# Redesigning a nanobody against a bacterial tetratricopeptide repeat protein

The target, a bacterial tetratricopeptide repeat protein: MSTETHTNASEEPVQASVSLGVADLLKEGDGLAREKKWSEALERYRAAVAFEPANAHIHFLIGSCHFKLNEGPQAREALFRAVSLDPANEKIRTWIYRITGMYPGGQVPEA

The starting nanobody, numbered sequentially along its chain: DVQLQASGGGSVQAGGSLRLSCVASQNVFRTYDNGWYRQVPGSQRERVALILKRLALLAGSVEGRFTISRDNAKNSIYLQMNNLKPEDSAVYYCRAERSPTYWGQGTQVTVSS

Predicted starting complex, target first:
């Protein structure tokens, strides 16, 4: 039984039992995406983002998979997260353009 | 059924500004993709500005000049168009992407050089 406090208790058992690191998970996901196995790639990317929840690139990969799966709401959420985490990143901006045909214009304030 | 009413078009000189409004009869802008399209005669409608949840997306031709916003309390979306150019002249349509998709009736924007 882990002796860690409540802040990490539930996710620590998952991390402790997984031998793959973020880099390996991303490598697997990228391979699956090249084979157009978007749902399987998405599972790898979601596992990776659990280790690095503030990694904008992983959120972007998640959004790309949802976009390919024609899952607009889920793609939108992941792309929003990626841009929010790294708003000046030209690579993320370029990839959003490749996926959507449009440029990110910031967050939409409530008027 | 859902009605979308677009307004705010008109004639302006190049460099001018306009603000378009689209009011929905129901709360359709809160949860679904929505935004503005434009069309010149003989062409397909093109995307101008979209809202995906809380993320604005802008066509490259209008980035830096146009801003899209939403007021959920008024069931409305808006398009602020600054530094207008003659090539922005078109009929502008608002859209709510539910099943089915709803379109406004269009509002004409004419920009003189």

Nothing was measured in a lab, and every structure and outcome here was a computed prediction.

Round 1. R54->Q changed a binder CDR2 residue whose backbone hydrogen-bonded to the target's V108. It was expected to leave affinity intact, and the starting design remained the incumbent. Glutamine kept that bond, touched the target's F80 and hydrogen-bonded to its E110. The backbone bond evidently did not need arginine.

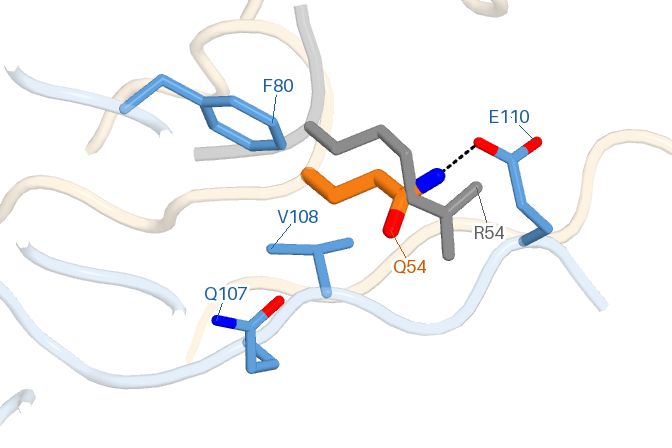
R54->Q near target F80, Q107, V108 and E110, with the old side chain gray, the new one orange and target residues blue. Throughout, dashed lines are the polar contacts of just the one model drawn; the discussion ignores those that don't recur across predictions.

Round 2. L57->T replaced a CDR2 leucine resting against the target's T100 and M102. Predicted affinity fell far below the incumbent's, and the change was dropped. No reliable pose emerged. Threonine, shorter and more polar, probably could not fill this largely hydrophobic spot.

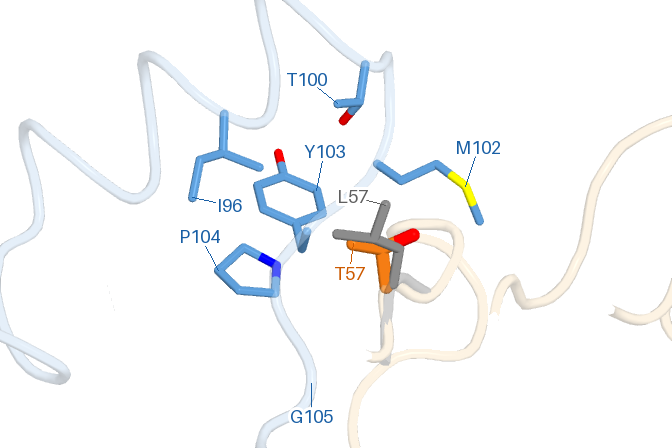
L57->T laid onto the earlier pose, near target I96, T100 and M102.

Round 3. I51->F and L52->Y put aromatic rings into CDR2, where I51 met the target's V108 and L52 grazed its R76. The binding outlook was likely neutral, so the incumbent stayed. F51 still met V108, and Y52 reached the target's F80 and hydrogen-bonded to its E77. The binder's L57 lost touch with target T100, perhaps offsetting those additions.

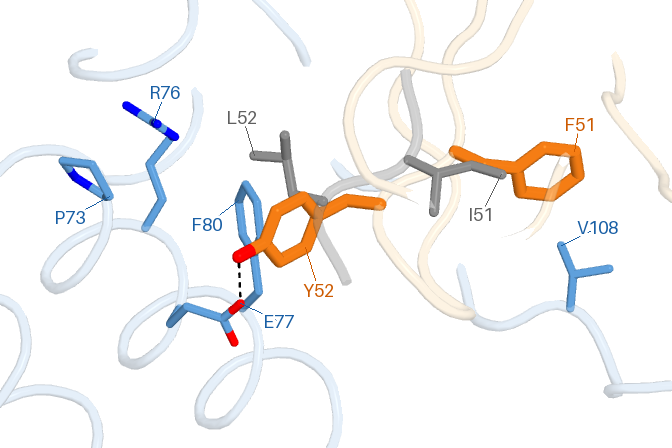
I51->F and L52->Y near target R76, E77, F80 and V108.

Round 4. A56->I and L58->I changed two CDR2 residues paired with a target strand, A56 through backbone bonds to G105 and G106, and L58 through one to Y103. Together they appeared to favor predicted binding and made a new incumbent. The bonds survived, I56 spread along target G105 through V108, and I58 shifted its packing from G105 to Y103. Beta-branched side chains suit strands, which may have helped, though neither change could be credited alone.

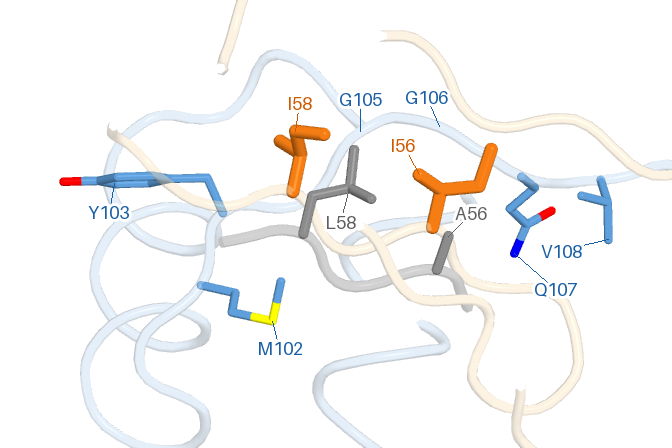
A56->I and L58->I along target Y103 and G105 through V108.

Round 5. I56->N and L57->F replaced the binder residues covering target G105 through V108 and target T100 and M102, respectively. The variant showed a large predicted affinity loss and was discarded. Its placement was too uncertain to read contacts from. Asparagine may have suited the strand poorly, or phenylalanine may have crowded the leucine's site.

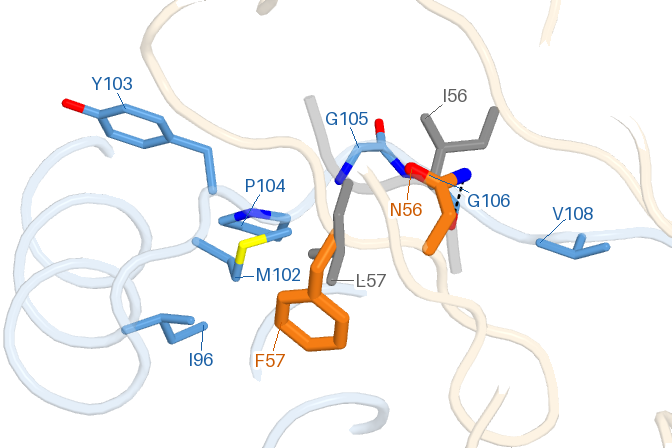
I56->N and L57->F near target M102, G105, G106 and V108.

Round 6. L52->F enlarged a binder residue that only brushed the target's F80. It was expected to preserve affinity and was not adopted. The ring settled against target R76, while the binder's R30 lost a contact with target A111. Position 52 seemed to have room to spare.

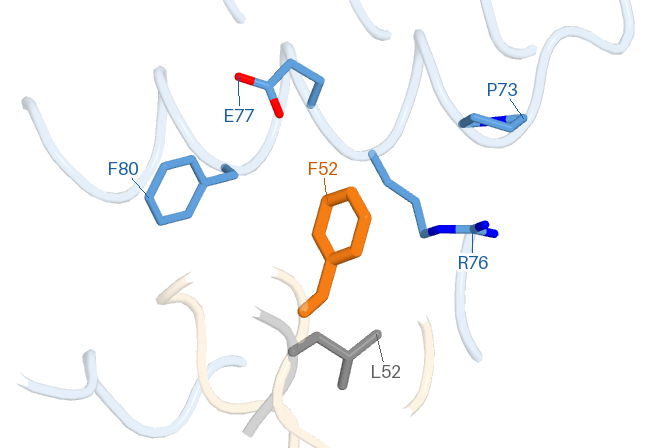
L52->F near target R76, E77 and F80.

Round 7. R54->K and I56->K introduced two lysines into the binder. R54 had contacted target Q107, V108 and E110, and I56 had covered G105 through V108. Predicted affinity was sharply diminished, and the incumbent stood. K54 formed a salt bridge with E110, but both positions lost Q107, and the binder's K53 lost its salt bridge to target E77. The new ion pair apparently could not make up the difference.

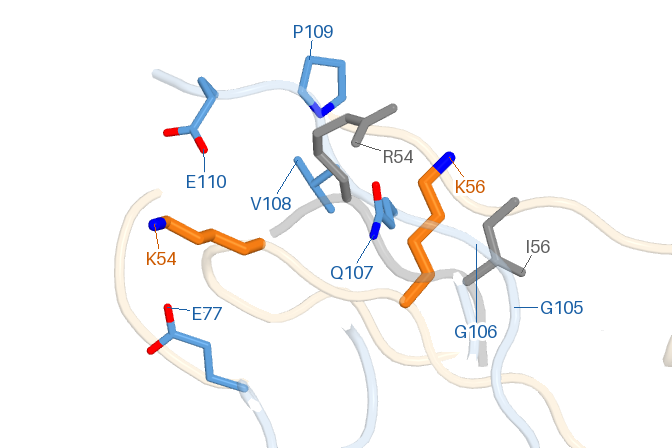
R54->K and I56->K near target E77 and G105 through E110.

Round 8. L52->I and I56->A changed the binder leucine skimming target F80 and the isoleucine lying along the target strand. The outlook for binding was likely neutral, and neither was kept. I52 packed against F80, while A56 retained its backbone bonds but packed only against G105. Either I52 compensated, or I56 mattered less than its contacts suggested.

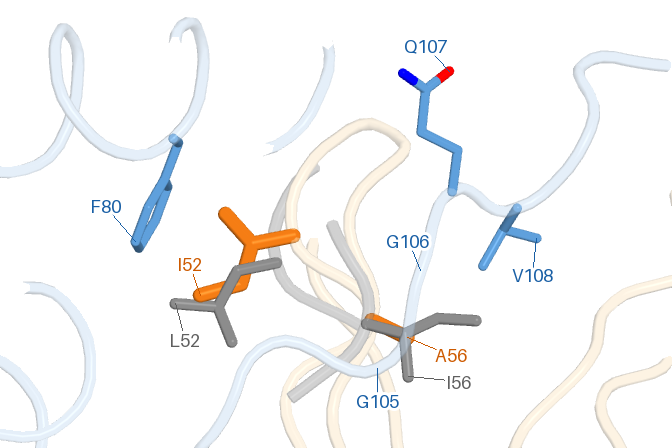
L52->I and I56->A near target F80 and G105 through V108.

Round 9. L55->Q made a polar residue of the CDR2 leucine touching F80 and V83 on a target helix. On its own, it appeared to favor predicted binding, and it joined the incumbent. Glutamine gave up V83 but kept F80 and hydrogen-bonded to the backbone of target G106. The binder's L57 also reached F80, although K53 lost its salt bridge. Glutamine probably suited a site bordered by both an aromatic ring and free backbone groups.

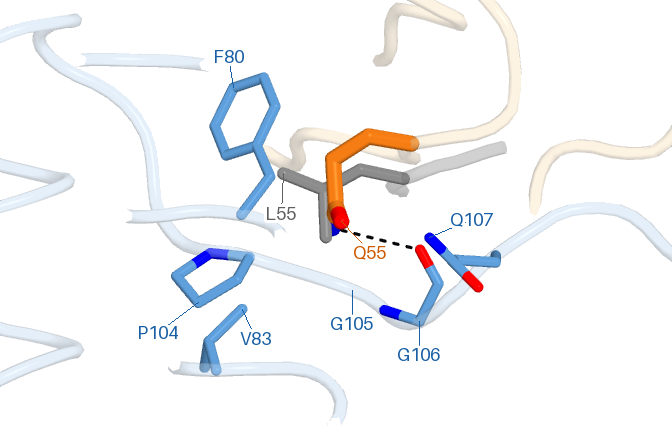
L55->Q near target F80, V83, G106 and Q107.

Round 10. L50->K and I56->V altered the binder's contacts with target M102 and G105 through V108, respectively. The result was a predicted affinity loss, so the incumbent held. K50 still touched M102, but V56 packed only against G105, and the binder's R54 let go of target Q107. A charge beside methionine, thinner strand coverage or both could have been responsible.

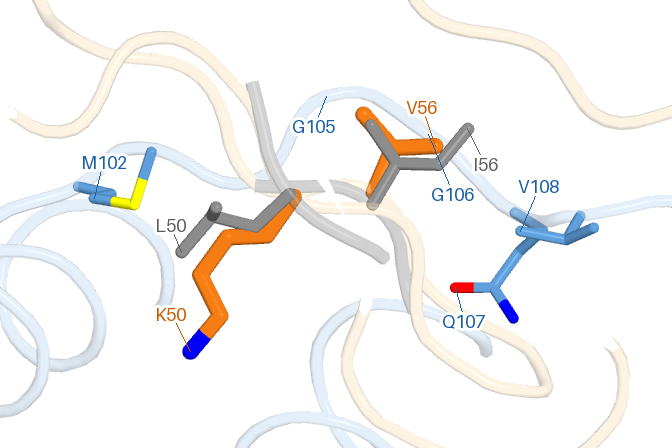
L50->K and I56->V near target M102 and G105 through V108.

Round 11. I51->T and I56->T swapped threonine for two binder isoleucines that both touched target V108. The pair was expected to lower affinity and was set aside. Both still reached V108, and T56 added hydrogen bonds to the target backbone at G105 and G106, while the binder's Q55 lost its bond to G106. The added polar contacts may not have repaid the loss of hydrophobic surface around V108.

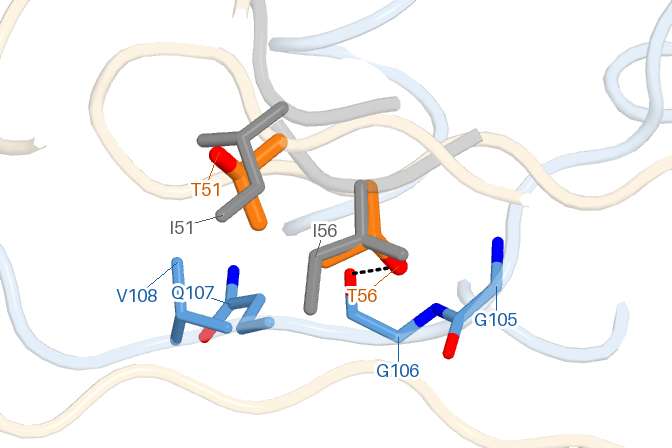
I51->T and I56->T near target G105 through V108.

Round 12. I51->T and I56->M changed the same two binder neighbors of target V108. Predicted affinity was below the incumbent's, and neither change was carried forward. M56 packed against only G105 and V108, and the binder's R54 lost Q107, though framework residues S69 and R70 reached target P109. The shared T51 was a suspect in both rounds, but it was never tested alone.

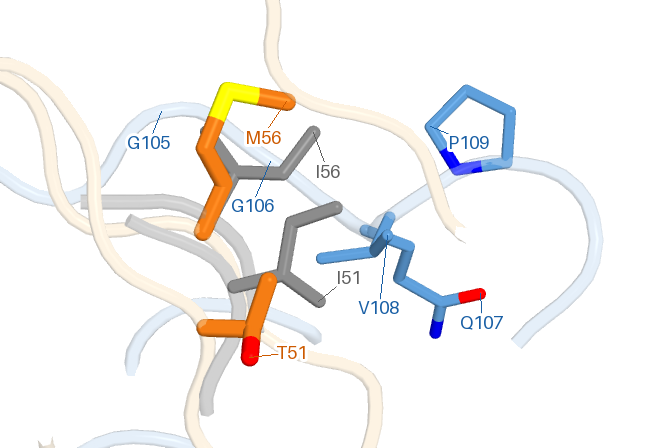
I51->T and I56->M near target G105 through P109.

Round 13. R54->L and L57->K replaced the binder arginine engaging target Q107, V108 and E110, and the leucine against target F80, T100 and M102. The predicted binding outlook was strongly negative, and the incumbent remained. The complex could not be modelled with confidence. Given round 2, putting a charge in L57's greasy site was the likelier cause, though L54 may have contributed.

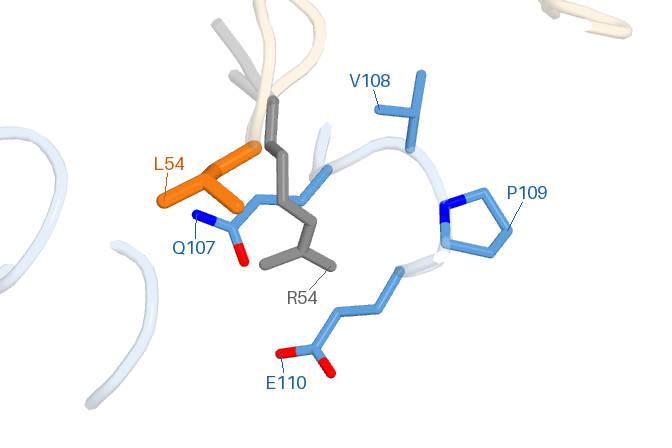
R54->L laid onto the earlier pose, near target Q107 through E110.

Round 14. L50->V shortened the binder's contact with target M102, and R54->W replaced its arginine beside Q107, V108 and E110. Together they appeared neutral for predicted binding and were not retained. V50 still met M102, while W54 kept the backbone bond to V108 and leaned on E110. Arginine's salt bridge to E110 thus seemed dispensable.

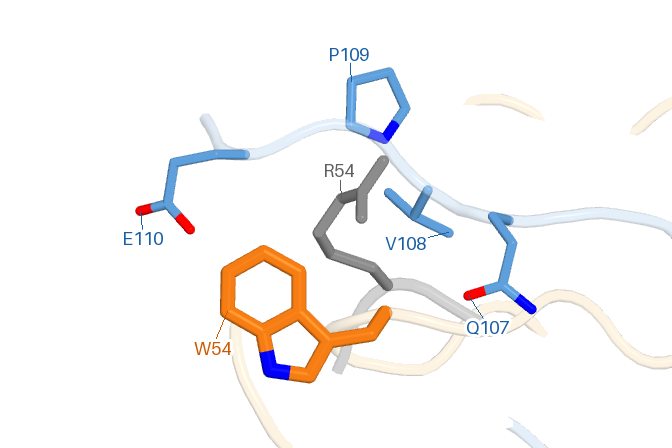
R54->W near target Q107 through E110.

Round 15. L52->F and R54->S changed the binder leucine against target F80 and the arginine against Q107, V108 and E110. The variant gave a predicted affinity gain and became the incumbent. F52 spanned target R76 and F80. S54 kept the backbone bond to V108 and hydrogen-bonded to Q107, as the binder's Q55 now did too. L52->F had been neutral in an earlier background, so the gain may have come from serine or from the combination.

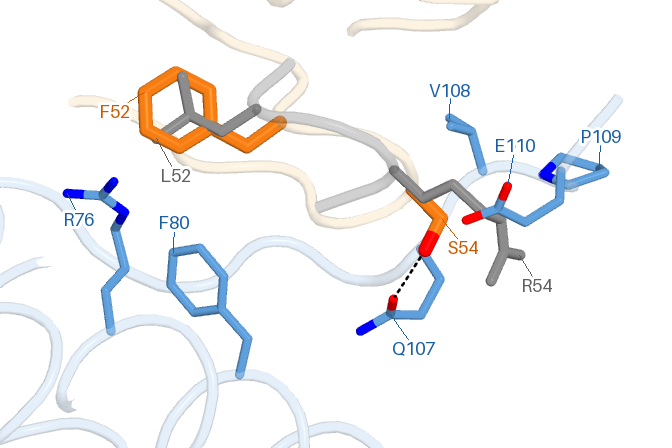
L52->F and R54->S near target R76, F80, Q107, V108 and E110.

Round 16. I56->K changed only the binder residue lying along target G105 through V108. It was expected to lower affinity, and the incumbent stayed. Lysine kept the same backbone bonds and packing partners, so the contacts did not explain the loss. Its charge or flexibility may have carried a cost.

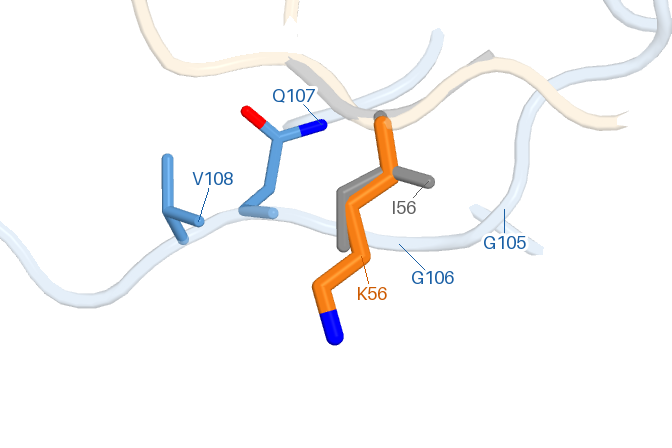
I56->K along target G105 through V108.

The best design came from round 15 and carried L52->F, R54->S, L55->Q, A56->I and L58->I. It had a confidently modelled interface and was predicted to bind far better than the start.

Its sequence: DVQLQASGGGSVQAGGSLRLSCVASQNVFRTYDNGWYRQVPGSQRERVALIFKSQILIAGSVEGRFTISRDNAKNSIYLQMNNLKPEDSAVYYCRAERSPTYWGQGTQVTVSS

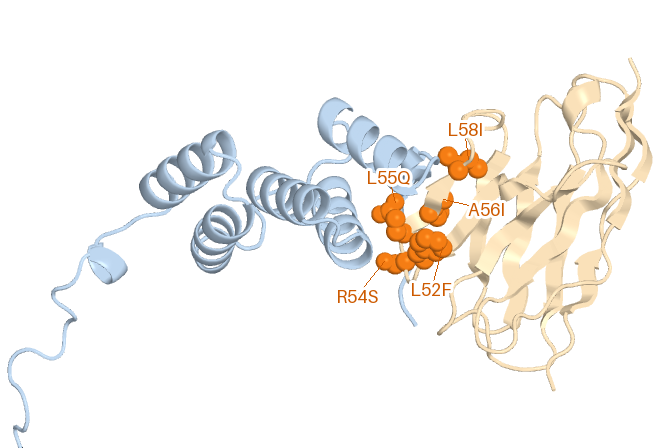
The final complex, with the target pale blue, the binder pale orange and the changed side chains as orange spheres.

For this target, the predictions favored a CDR2 that paired its backbone with the stretch from Y103 to V108, using binder positions 54, 56 and 58. Isoleucine at 56 and 58 served well as a pair, although alanine at 56 was tolerated alongside I52. Leucine at 57 looked essential against the target's F80, T100 and M102, since every variant that replaced it lost a reliable pose.

Around that core, the predictions favored glutamine at binder position 55, which could both pack against target F80 and hydrogen-bond to the strand. Positions 52 and 54 were more forgiving, with phenylalanine and serine the best combination tried. Hydrophobic residues were the safer choice at 50 and 51, beside target M102 and V108. The binder's framework added support, with R47 at target T100 and M102 and E63 at target R93 and Y103, though neither was varied. The predictions argued against replacing L57, placing lysine at 56, or assuming that an extra hydrogen bond or salt bridge would mean tighter binding.